The target was the single-stranded DNA-binding protein of Staphylococcus epidermidis.

Target sequence: MLNKIVIVGRMTKDAQIYEKEDNKIATFCVATERNYKDDNNEISTDYLLCKAFGKTATNIEKYTSQGTLVGITGQMRSRKYEKEGQTHFVTELYVETIKFMSPKNKNNETPSDNQFENNTYQPDDLEIIHI

Starting nanobody, numbered sequentially along the chain: QLQLQESGPGLVKPSETLSLTCTVSGGSVFEPFVADGWIRQPPGKGLEWIGHILFVDSTNYNPSLENRVTISVDTSKNQFSLKLSSVTAADTAVYYCARDNINDPEKDHRGQGTLVTVSS

A model of the two together, with the target as the first chain:
């Protein structure tokens, strides 16, 4: 069946990286603006939750940060999780391809990265997630 | 360190609106892959899920409460809130704000809880 998403947008924060053994997973959010203004002359932004695996996750870790412009193709997938006796569903974009369309430390979108700081996120935050 | 702190009135009159705020410190309400929300425990009963916002955009409510509940986020104050309208004595409970990390349940957090009593 058909399930394909193509977006261009900006990362809202640095990706979270999960690594266990040889399994690398990047989770991140992309903000994409709609092509029109609403009745208040304002543009609505959509926030899309994304996951990438393996080499793609490694490249996201290396080449992106908050504010990076990316072009993404992938599939929307639904998964469930349980909390307080309730089943919840979340829909996520599973990345197939990604194009890095701006420098990692672009001026107005990555002020925190201007210090040449590492982008190391806590390895101890890694977990086994159902892949 | 991420911390969640409930605030709001501890006493609400019947038929009025219960209003609580959760202040997030050591983290952000603008956080991907987290669901920020509310649970409650009526006296002598188990925990009851009220609802949450998954990231700033997708709200889900307990069907038994959905006609009376609103959860919202204020990114400028780093807060999220609960409004529960038309309260009765059955809404007396300890109310907790909670953050669920949908990728890592070991990063779930809960506030200390605040008792809200519905009474004349």
């Amino acid at each position: 069946m058909l399930n394909k998403i193509v977006i261009v947008g900006r990362m809202t924060k640095d990706a979270q990286i999960y690594e266990k053994e040889d399994n690398k997973i990047a989770t991140f959010c992309v903000a994409t603006e709609r092509n029109y203004k609403d009745d208040n002359n304002e543009i609505s932004t959509d926030y899309l939750l994304c996951k990438a695996f393996g080499k793609t996750a490694t490249n996201i870790e290396k080449y992106t940060s908050q504010g990076t412009l990316v072009g993404i193709t992938g599939q929307m997938r639904s998964r469930k999780y349980e909390k307080e006796g309730q089943t919840h569903f979340v829909t996520e974009l599973y990345v197939e391809t990604i194009k890095f369309m701006s420098p990692k430390n672009k001026n107005n979108e990555t002020p925190s990265d201007n210090q040449f700081e590492n982008n190391t996120y806590q390895p101890d935050d890694l977990e086994i997630i159902h892949i | 360190q991420l911390q969640l702190q409930e605030s709001g009135p501890g006493l609400v009159k019947p038929s009025e609106t219960l209003s609580l705020t959760c202040t997030v410190s050591g983290g952000s309400v603008f956080e991907p892959f987290v669901a920020d929300g509310w649970i409650r425990q009526p006296p002598g009963k188990g925990l009851e899920w009220i609802g949450h916002i998954l990231f700033v955009d997708s709200t889900n409510y307990n069907p038994s409460l959905e006609n009376r509940v609103t959860i919202s986020v204020d990114t400028s104050k780093n807060q999220f809130s609960l409004k529960l309208s038309s309260v009765t004595a059955a809404d007396t409970a300890v109310y907790y704000c909670a953050r669920d990390n949908i990728n890592d349940p070991e990063k779930d957090h809960r506030g200390q809880g605040t008792l809200v009593t519905v009474s004349s």

All the structures and binding outcomes here were computed, not measured.

Our first candidate changed the binder's phenylalanine 33 to tyrosine, valine 56 to lysine, aspartate 100 to glutamate and asparagine 101 to aspartate. Phe33, in CDR1, had rested on target Thr27, Phe28 and Leu49, and Val56, in CDR2, had grazed target Tyr47. In CDR3, Asp100 had formed a salt bridge with target Lys83, and Asn101 had brushed target Tyr18.

Our model estimated that the combination probably diminished binding. Tyr33 and Asp101 made new hydrogen bonds, but position 100 lost its salt bridge, as did binder Glu31 and Arg110, which may have outweighed the gains.

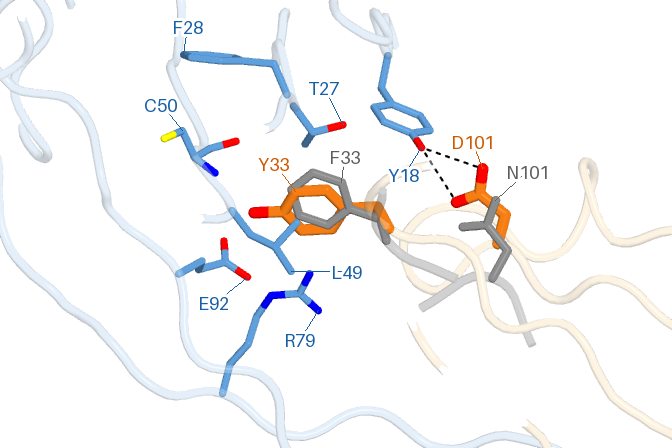
Phenylalanine 33 to tyrosine and asparagine 101 to aspartate, old side chains gray and new ones orange, with target residues including Tyr18, Thr27 and Cys50 in blue. The close-ups each come from a single predicted structure, whose polar contacts are dashed; some don't hold up in repeat predictions, and the text doesn't count them.

Next came aspartate 57 to glycine, at a CDR2 position with no lasting target contact. This variant's predicted binding was weaker than that of the start. Glycine made no lasting contact either, while binder Leu54 and Ile102 slipped off target Val90, perhaps because the loop loosened.

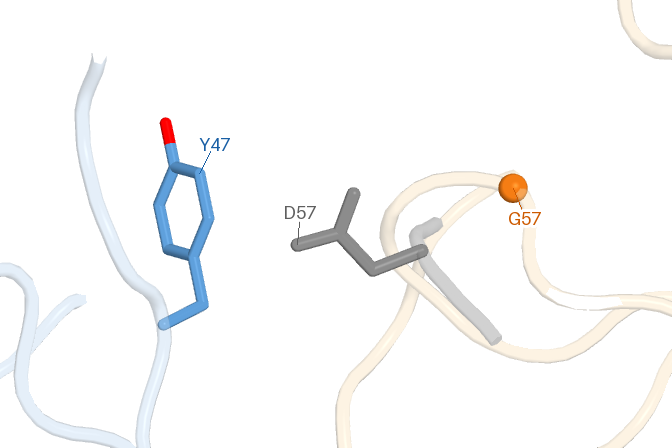
Aspartate 57 to glycine, with target Tyr47.

Phenylalanine 33 to tyrosine was then tried alone, altering the ring that lay on target Thr27, Phe28 and Leu49. This variant was predicted to bind about as tightly as the start, which we kept. Tyrosine hydrogen-bonded to target Glu92 and the Cys50 backbone but left Phe28, apparently an even trade.

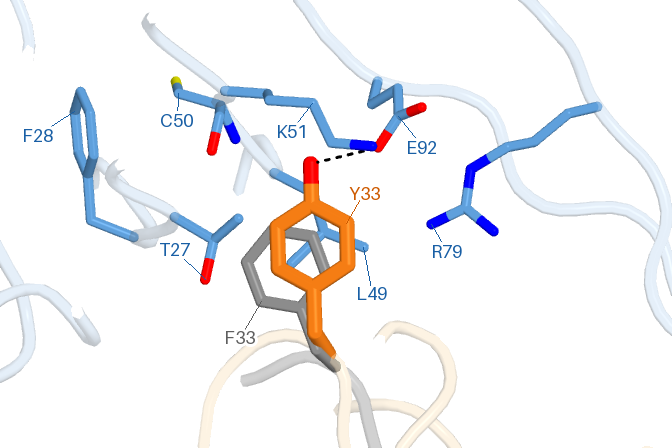
Phenylalanine 33 to tyrosine, with target Phe28, Cys50 and Glu92.

Another candidate combined phenylalanine 33 to tyrosine, aspartate 57 to isoleucine, aspartate 100 to glutamate and asparagine 101 to aspartate. Phe33 had covered the patch around target Thr27, and Asp100 had paired with target Lys83; the other two had touched little or nothing. In this variant, the modelled association was stronger, making it the best design so far.

Ile57 reached target Leu49, Tyr33 repeated its hydrogen bonds, Asp101 bonded to target Tyr18, and Glu100 touched target Lys83 without a salt bridge. Only positions 56 and 57 distinguished this from the first candidate, suggesting that the new hydrophobic contact helped, though it was not isolated.

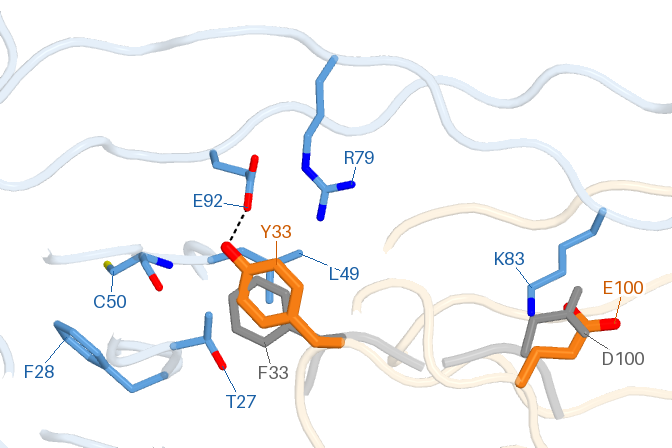
Phenylalanine 33 to tyrosine and aspartate 100 to glutamate, with target Cys50, Lys83 and Glu92.

On that background, valine 56 to lysine replaced a side chain lying against target Tyr47. Under this substitution, predicted affinity held steady, and valine stayed. Lysine added a hydrogen bond to Tyr47, possibly offset by losses elsewhere, such as binder His52 leaving target Tyr81.

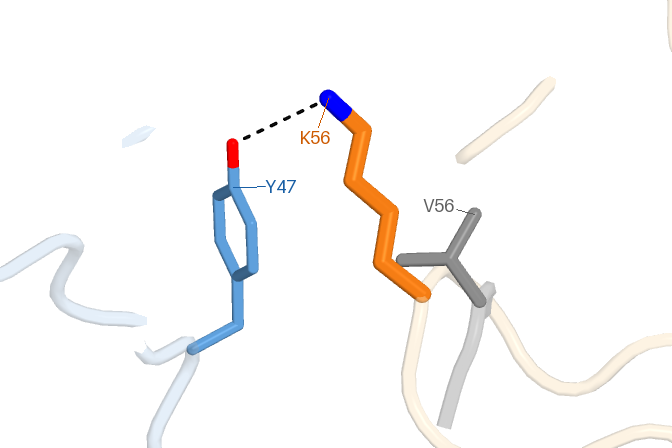
Valine 56 to lysine, with target Tyr47.

Tyrosine 33 to tryptophan replaced the ring that bonded to target Cys50 and Glu92. Carrying it, the modelled complex appeared more stable, and this became the best design so far. Tryptophan spanned target Thr27, Phe28, Leu49, Cys50, Lys51 and Glu92 and hydrogen-bonded to the Phe28 backbone. Its broader ring probably covered these strands better while still offering a hydrogen bond donor.

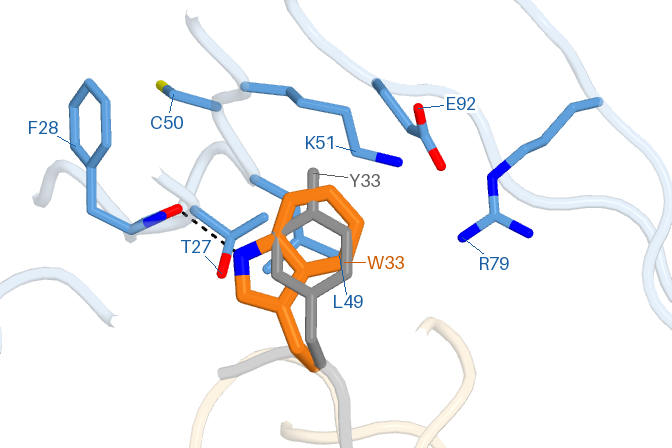
Tyrosine 33 to tryptophan, with target Thr27, Phe28, Leu49 and Lys51.

Tryptophan 33 to valine put a small, branched side chain over that same stretch of strands. Our model estimated that this diminished binding. Valine reached only target Gln16 and Thr27, presumably leaving much of the patch uncovered.

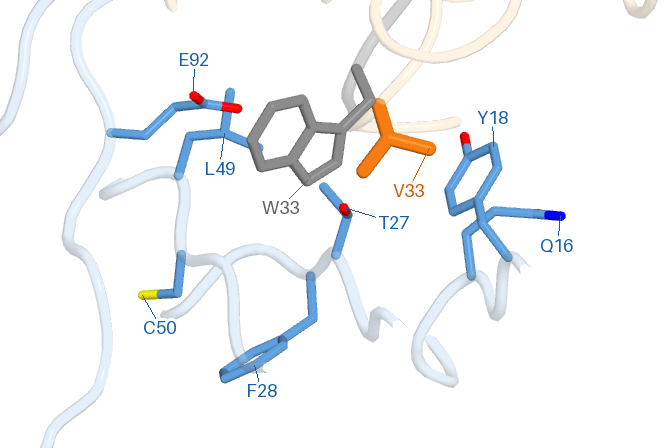
Tryptophan 33 to valine, with target Gln16, Thr27 and Phe28.

Then came glutamate 31 to aspartate in CDR1, with tryptophan 33 to phenylalanine, isoleucine 57 to aspartate and glutamate 100 to aspartate. The old residues had engaged the target at Lys13, the Phe28 patch, Leu49 and Lys83, respectively. This variant's predicted binding was far weaker than that of the best design so far. The model could not place it reliably, so there were no contacts to explain the drop.

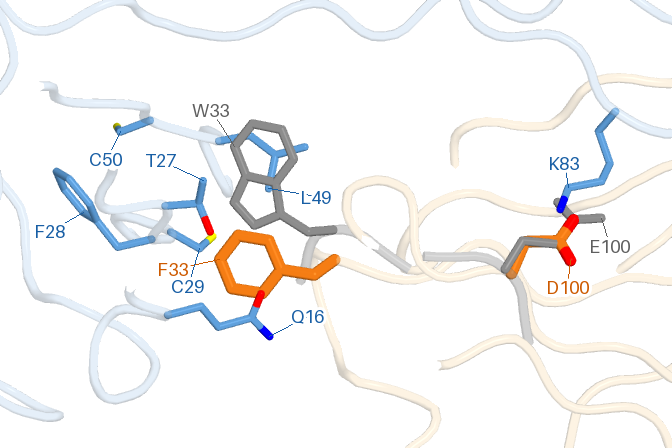
Tryptophan 33 to phenylalanine and glutamate 100 to aspartate, with target Phe28, Leu49 and Lys83.

Phenylalanine 30 to lysine changed a CDR1 residue that leaned on target Tyr47 and bonded through its backbone to target Lys13. This variant was expected to bind less tightly. The new lysine only grazed Lys13, and binder Phe55 lost its hold on target Cys29 and Tyr47. Repulsion between the two lysines may have contributed.

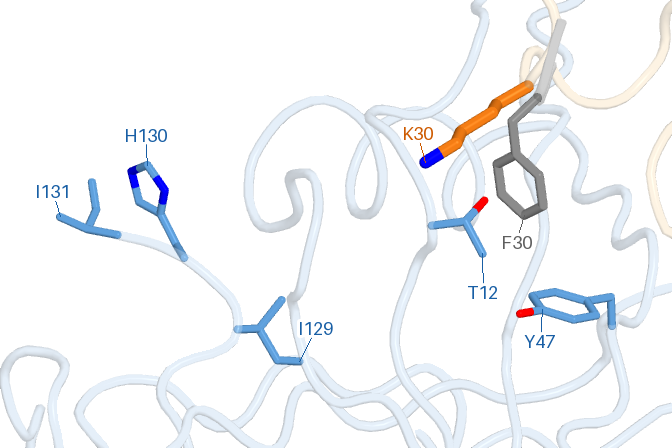
Phenylalanine 30 to lysine, with target Thr12 and Tyr47.

The next candidate carried tryptophan 33 to tyrosine, valine 56 to proline, glutamate 100 to aspartate and aspartate 108 to serine. Trp33 had covered the target's Phe28 patch, Val56 had touched its Tyr47, and both CDR3 acids had met its Lys83, Asp108 through a salt bridge. In this variant, the computed association was weaker.

Pro56 made wider contact and Asp100 gained a salt bridge, but Tyr33 covered less and Ser108 lost touch with the target. Those losses plausibly dominated, though the blame could not be divided.

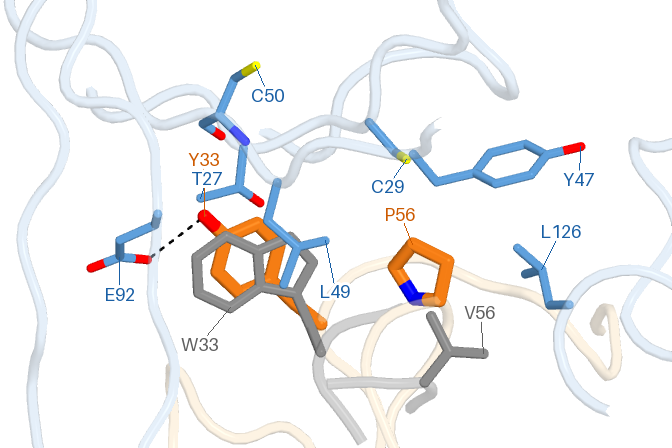
Tryptophan 33 to tyrosine and valine 56 to proline, with target Cys29, Tyr47 and Leu49.

Valine 56 to lysine returned, now alongside Trp33, again replacing a residue resting on target Tyr47. Under this substitution, predicted affinity went up slightly, giving a new best design so far. Lysine likewise lay against Tyr47, and the contacts did not explain the small gain.

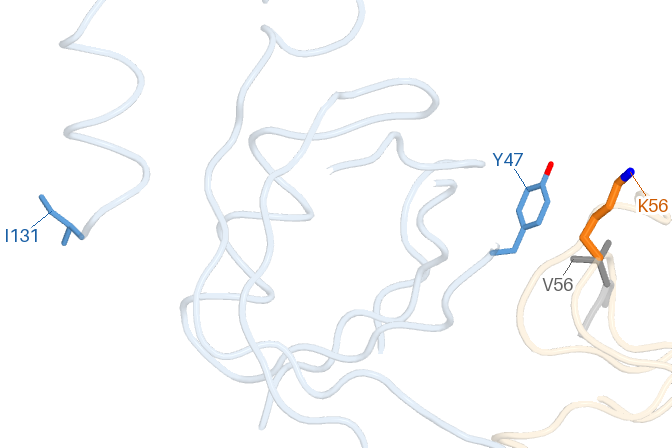
Valine 56 to lysine, with target Tyr47 and Ile131.

Aspartate 101 to glutamate lengthened a CDR3 residue whose backbone bonded to target Lys83. Carrying it, the modelled complex appeared about as stable as before, and aspartate stayed. Glutamate made no persistent contact, but the backbone of binder Pro105 picked up a bond to Lys83, perhaps compensating.

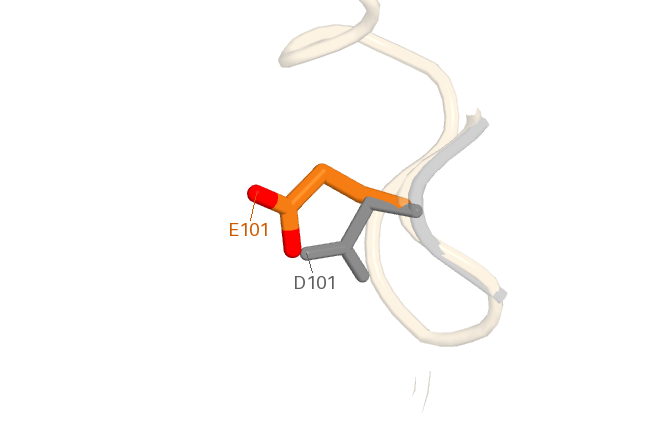
Aspartate 101 to glutamate, with no target residue near enough to draw.

Lysine 56 to glycine removed the side chain lying against target Tyr47. Our model estimated that this greatly diminished binding. No dependable binding geometry emerged, so lost packing and a more flexible CDR2 were only possible explanations.

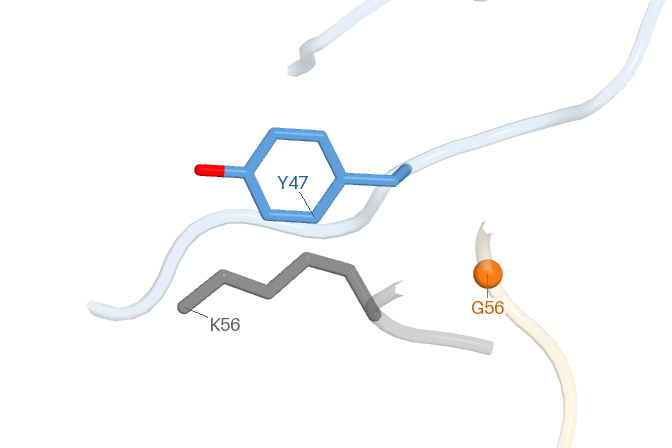
Lysine 56 to glycine, with target Tyr47.

Proline 32 to leucine altered a CDR1 residue nestled against target Lys13 and Cys29. This variant's predicted binding was far weaker than that of the best design so far. Leucine kept only Cys29, although its neighbours gained contacts with Lys13. That hardly explained so large a drop; proline's rigidity may have been shaping the loop beside binder Trp33.

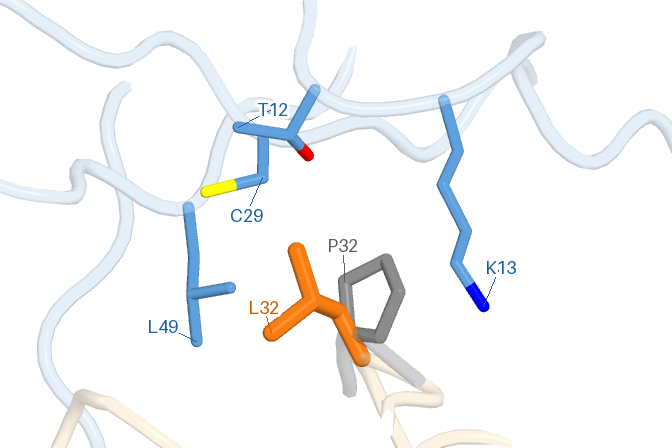
Proline 32 to leucine, with target Lys13 and Cys29.

Serine 28 to aspartate added a charge where CDR1 just brushed target Lys13. This variant was predicted to bind less tightly. Aspartate formed a salt bridge with Lys13 but also sat near target Asp113, and that repulsion may have outweighed the attraction.

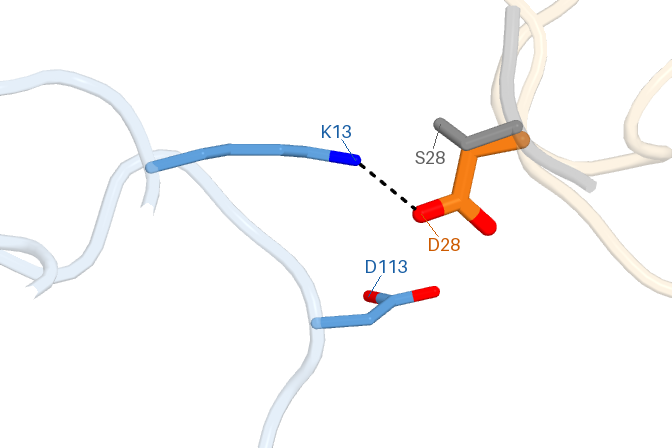
Serine 28 to aspartate, with target Lys13 and Asp113.

Phenylalanine 30 to glutamine replaced a residue that by then only skimmed target Lys13. In this variant, the modelled association was about as strong as before, and phenylalanine stayed. Glutamine settled against Lys13, suggesting that the ring was dispensable and that lysine's earlier trouble here lay in its charge.

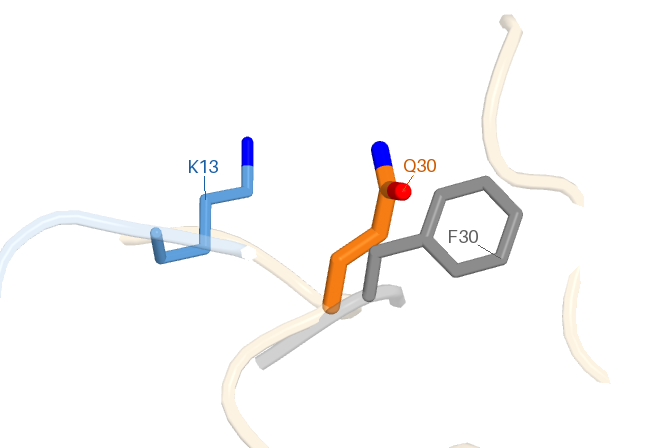
Phenylalanine 30 to glutamine, with target Lys13.

Another candidate joined tryptophan 33 to isoleucine with three CDR2 substitutions: histidine 52 to glutamine, lysine 56 to methionine and isoleucine 57 to methionine. The old residues had contacted the target's Phe28 patch, His88, Tyr47 and Leu49, respectively. Carrying these, the modelled complex appeared far less stable.

Gln52 bonded to target Tyr81 and Met56 kept target Tyr47, but Ile33 covered less and lacked the hydrogen bond, while Met57 scarcely reached target Leu49. Poorer packing on the strands was a likely cause, with no single substitution isolated.

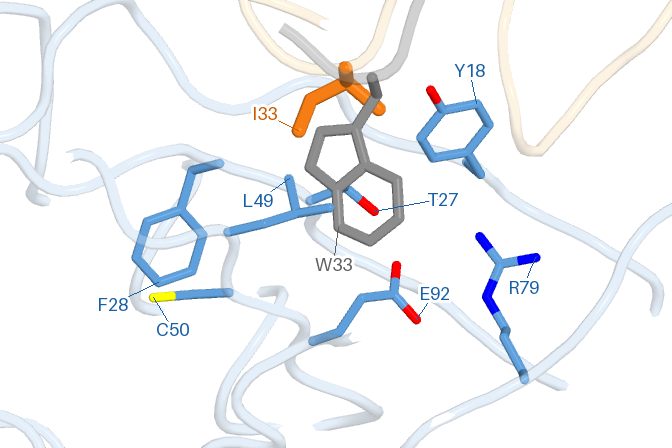
Tryptophan 33 to isoleucine, with target Thr27, Phe28 and Leu49.

Aspartate 36 to tryptophan changed a CDR1 residue with no sustained target contact. This variant's predicted binding was stronger, and it became the best design so far. Tryptophan made no sustained contact either, so the interface did not explain the gain. It may have supported the binding loops from within the nanobody.

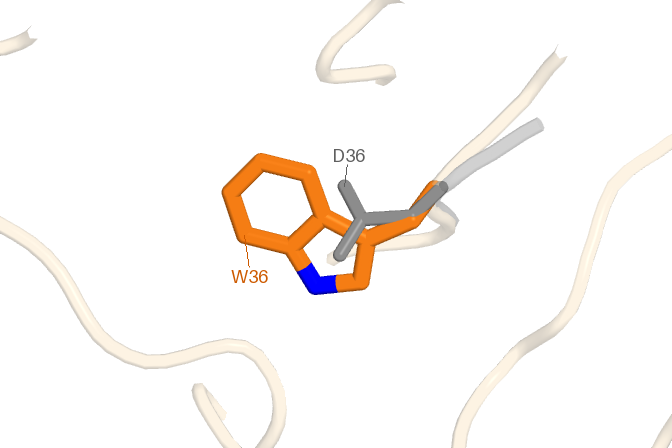
Aspartate 36 to tryptophan, with no target residue near enough to draw.

That candidate was the best overall, predicted to bind far better than the start and modelled with a confident interface. It carried forward Trp33, Trp36, Lys56, Ile57, Glu100 and Asp101.

Final sequence: QLQLQESGPGLVKPSETLSLTCTVSGGSVFEPWVAWGWIRQPPGKGLEWIGHILFKISTNYNPSLENRVTISVDTSKNQFSLKLSSVTAADTAVYYCAREDINDPEKDHRGQGTLVTVSS

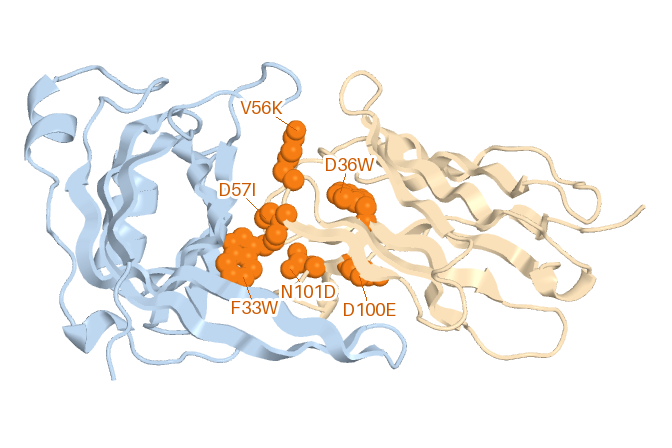
The whole final complex, target pale blue and binder pale orange, with side chains that differ from the start as orange spheres.

So what did this target want from a binder? In CDR1, the predictions favored tryptophan at 33, covering the target's strands around Phe28 and Cys50 and bonding to their backbone, with rigid proline at 32 and tryptophan at 36. In CDR2, they favored a side chain at 56 that could lie on target Tyr47, lysine by a narrow margin, and probably hydrophobic isoleucine at 57 against target Leu49.

The preferred design also set the acidic Glu100 and Asp108 against target Lys83. Binder Ile102 lay on target Tyr81 and Val90, Asn103 bonded to target Lys51 and Arg79, and framework Trp49 and Arg110 met target Glu84, though these four binder positions were never varied. Glutamine at 30 and glutamate at 101 were tolerated.

The predictions argued against smaller aliphatic residues at 33, leucine at 32, glycine at 56 or 57, lysine at 30 and aspartate at 28. On the whole, they favored covering the target's strands and, it seemed, preserving loop shape over simply adding a hydrogen bond or salt bridge.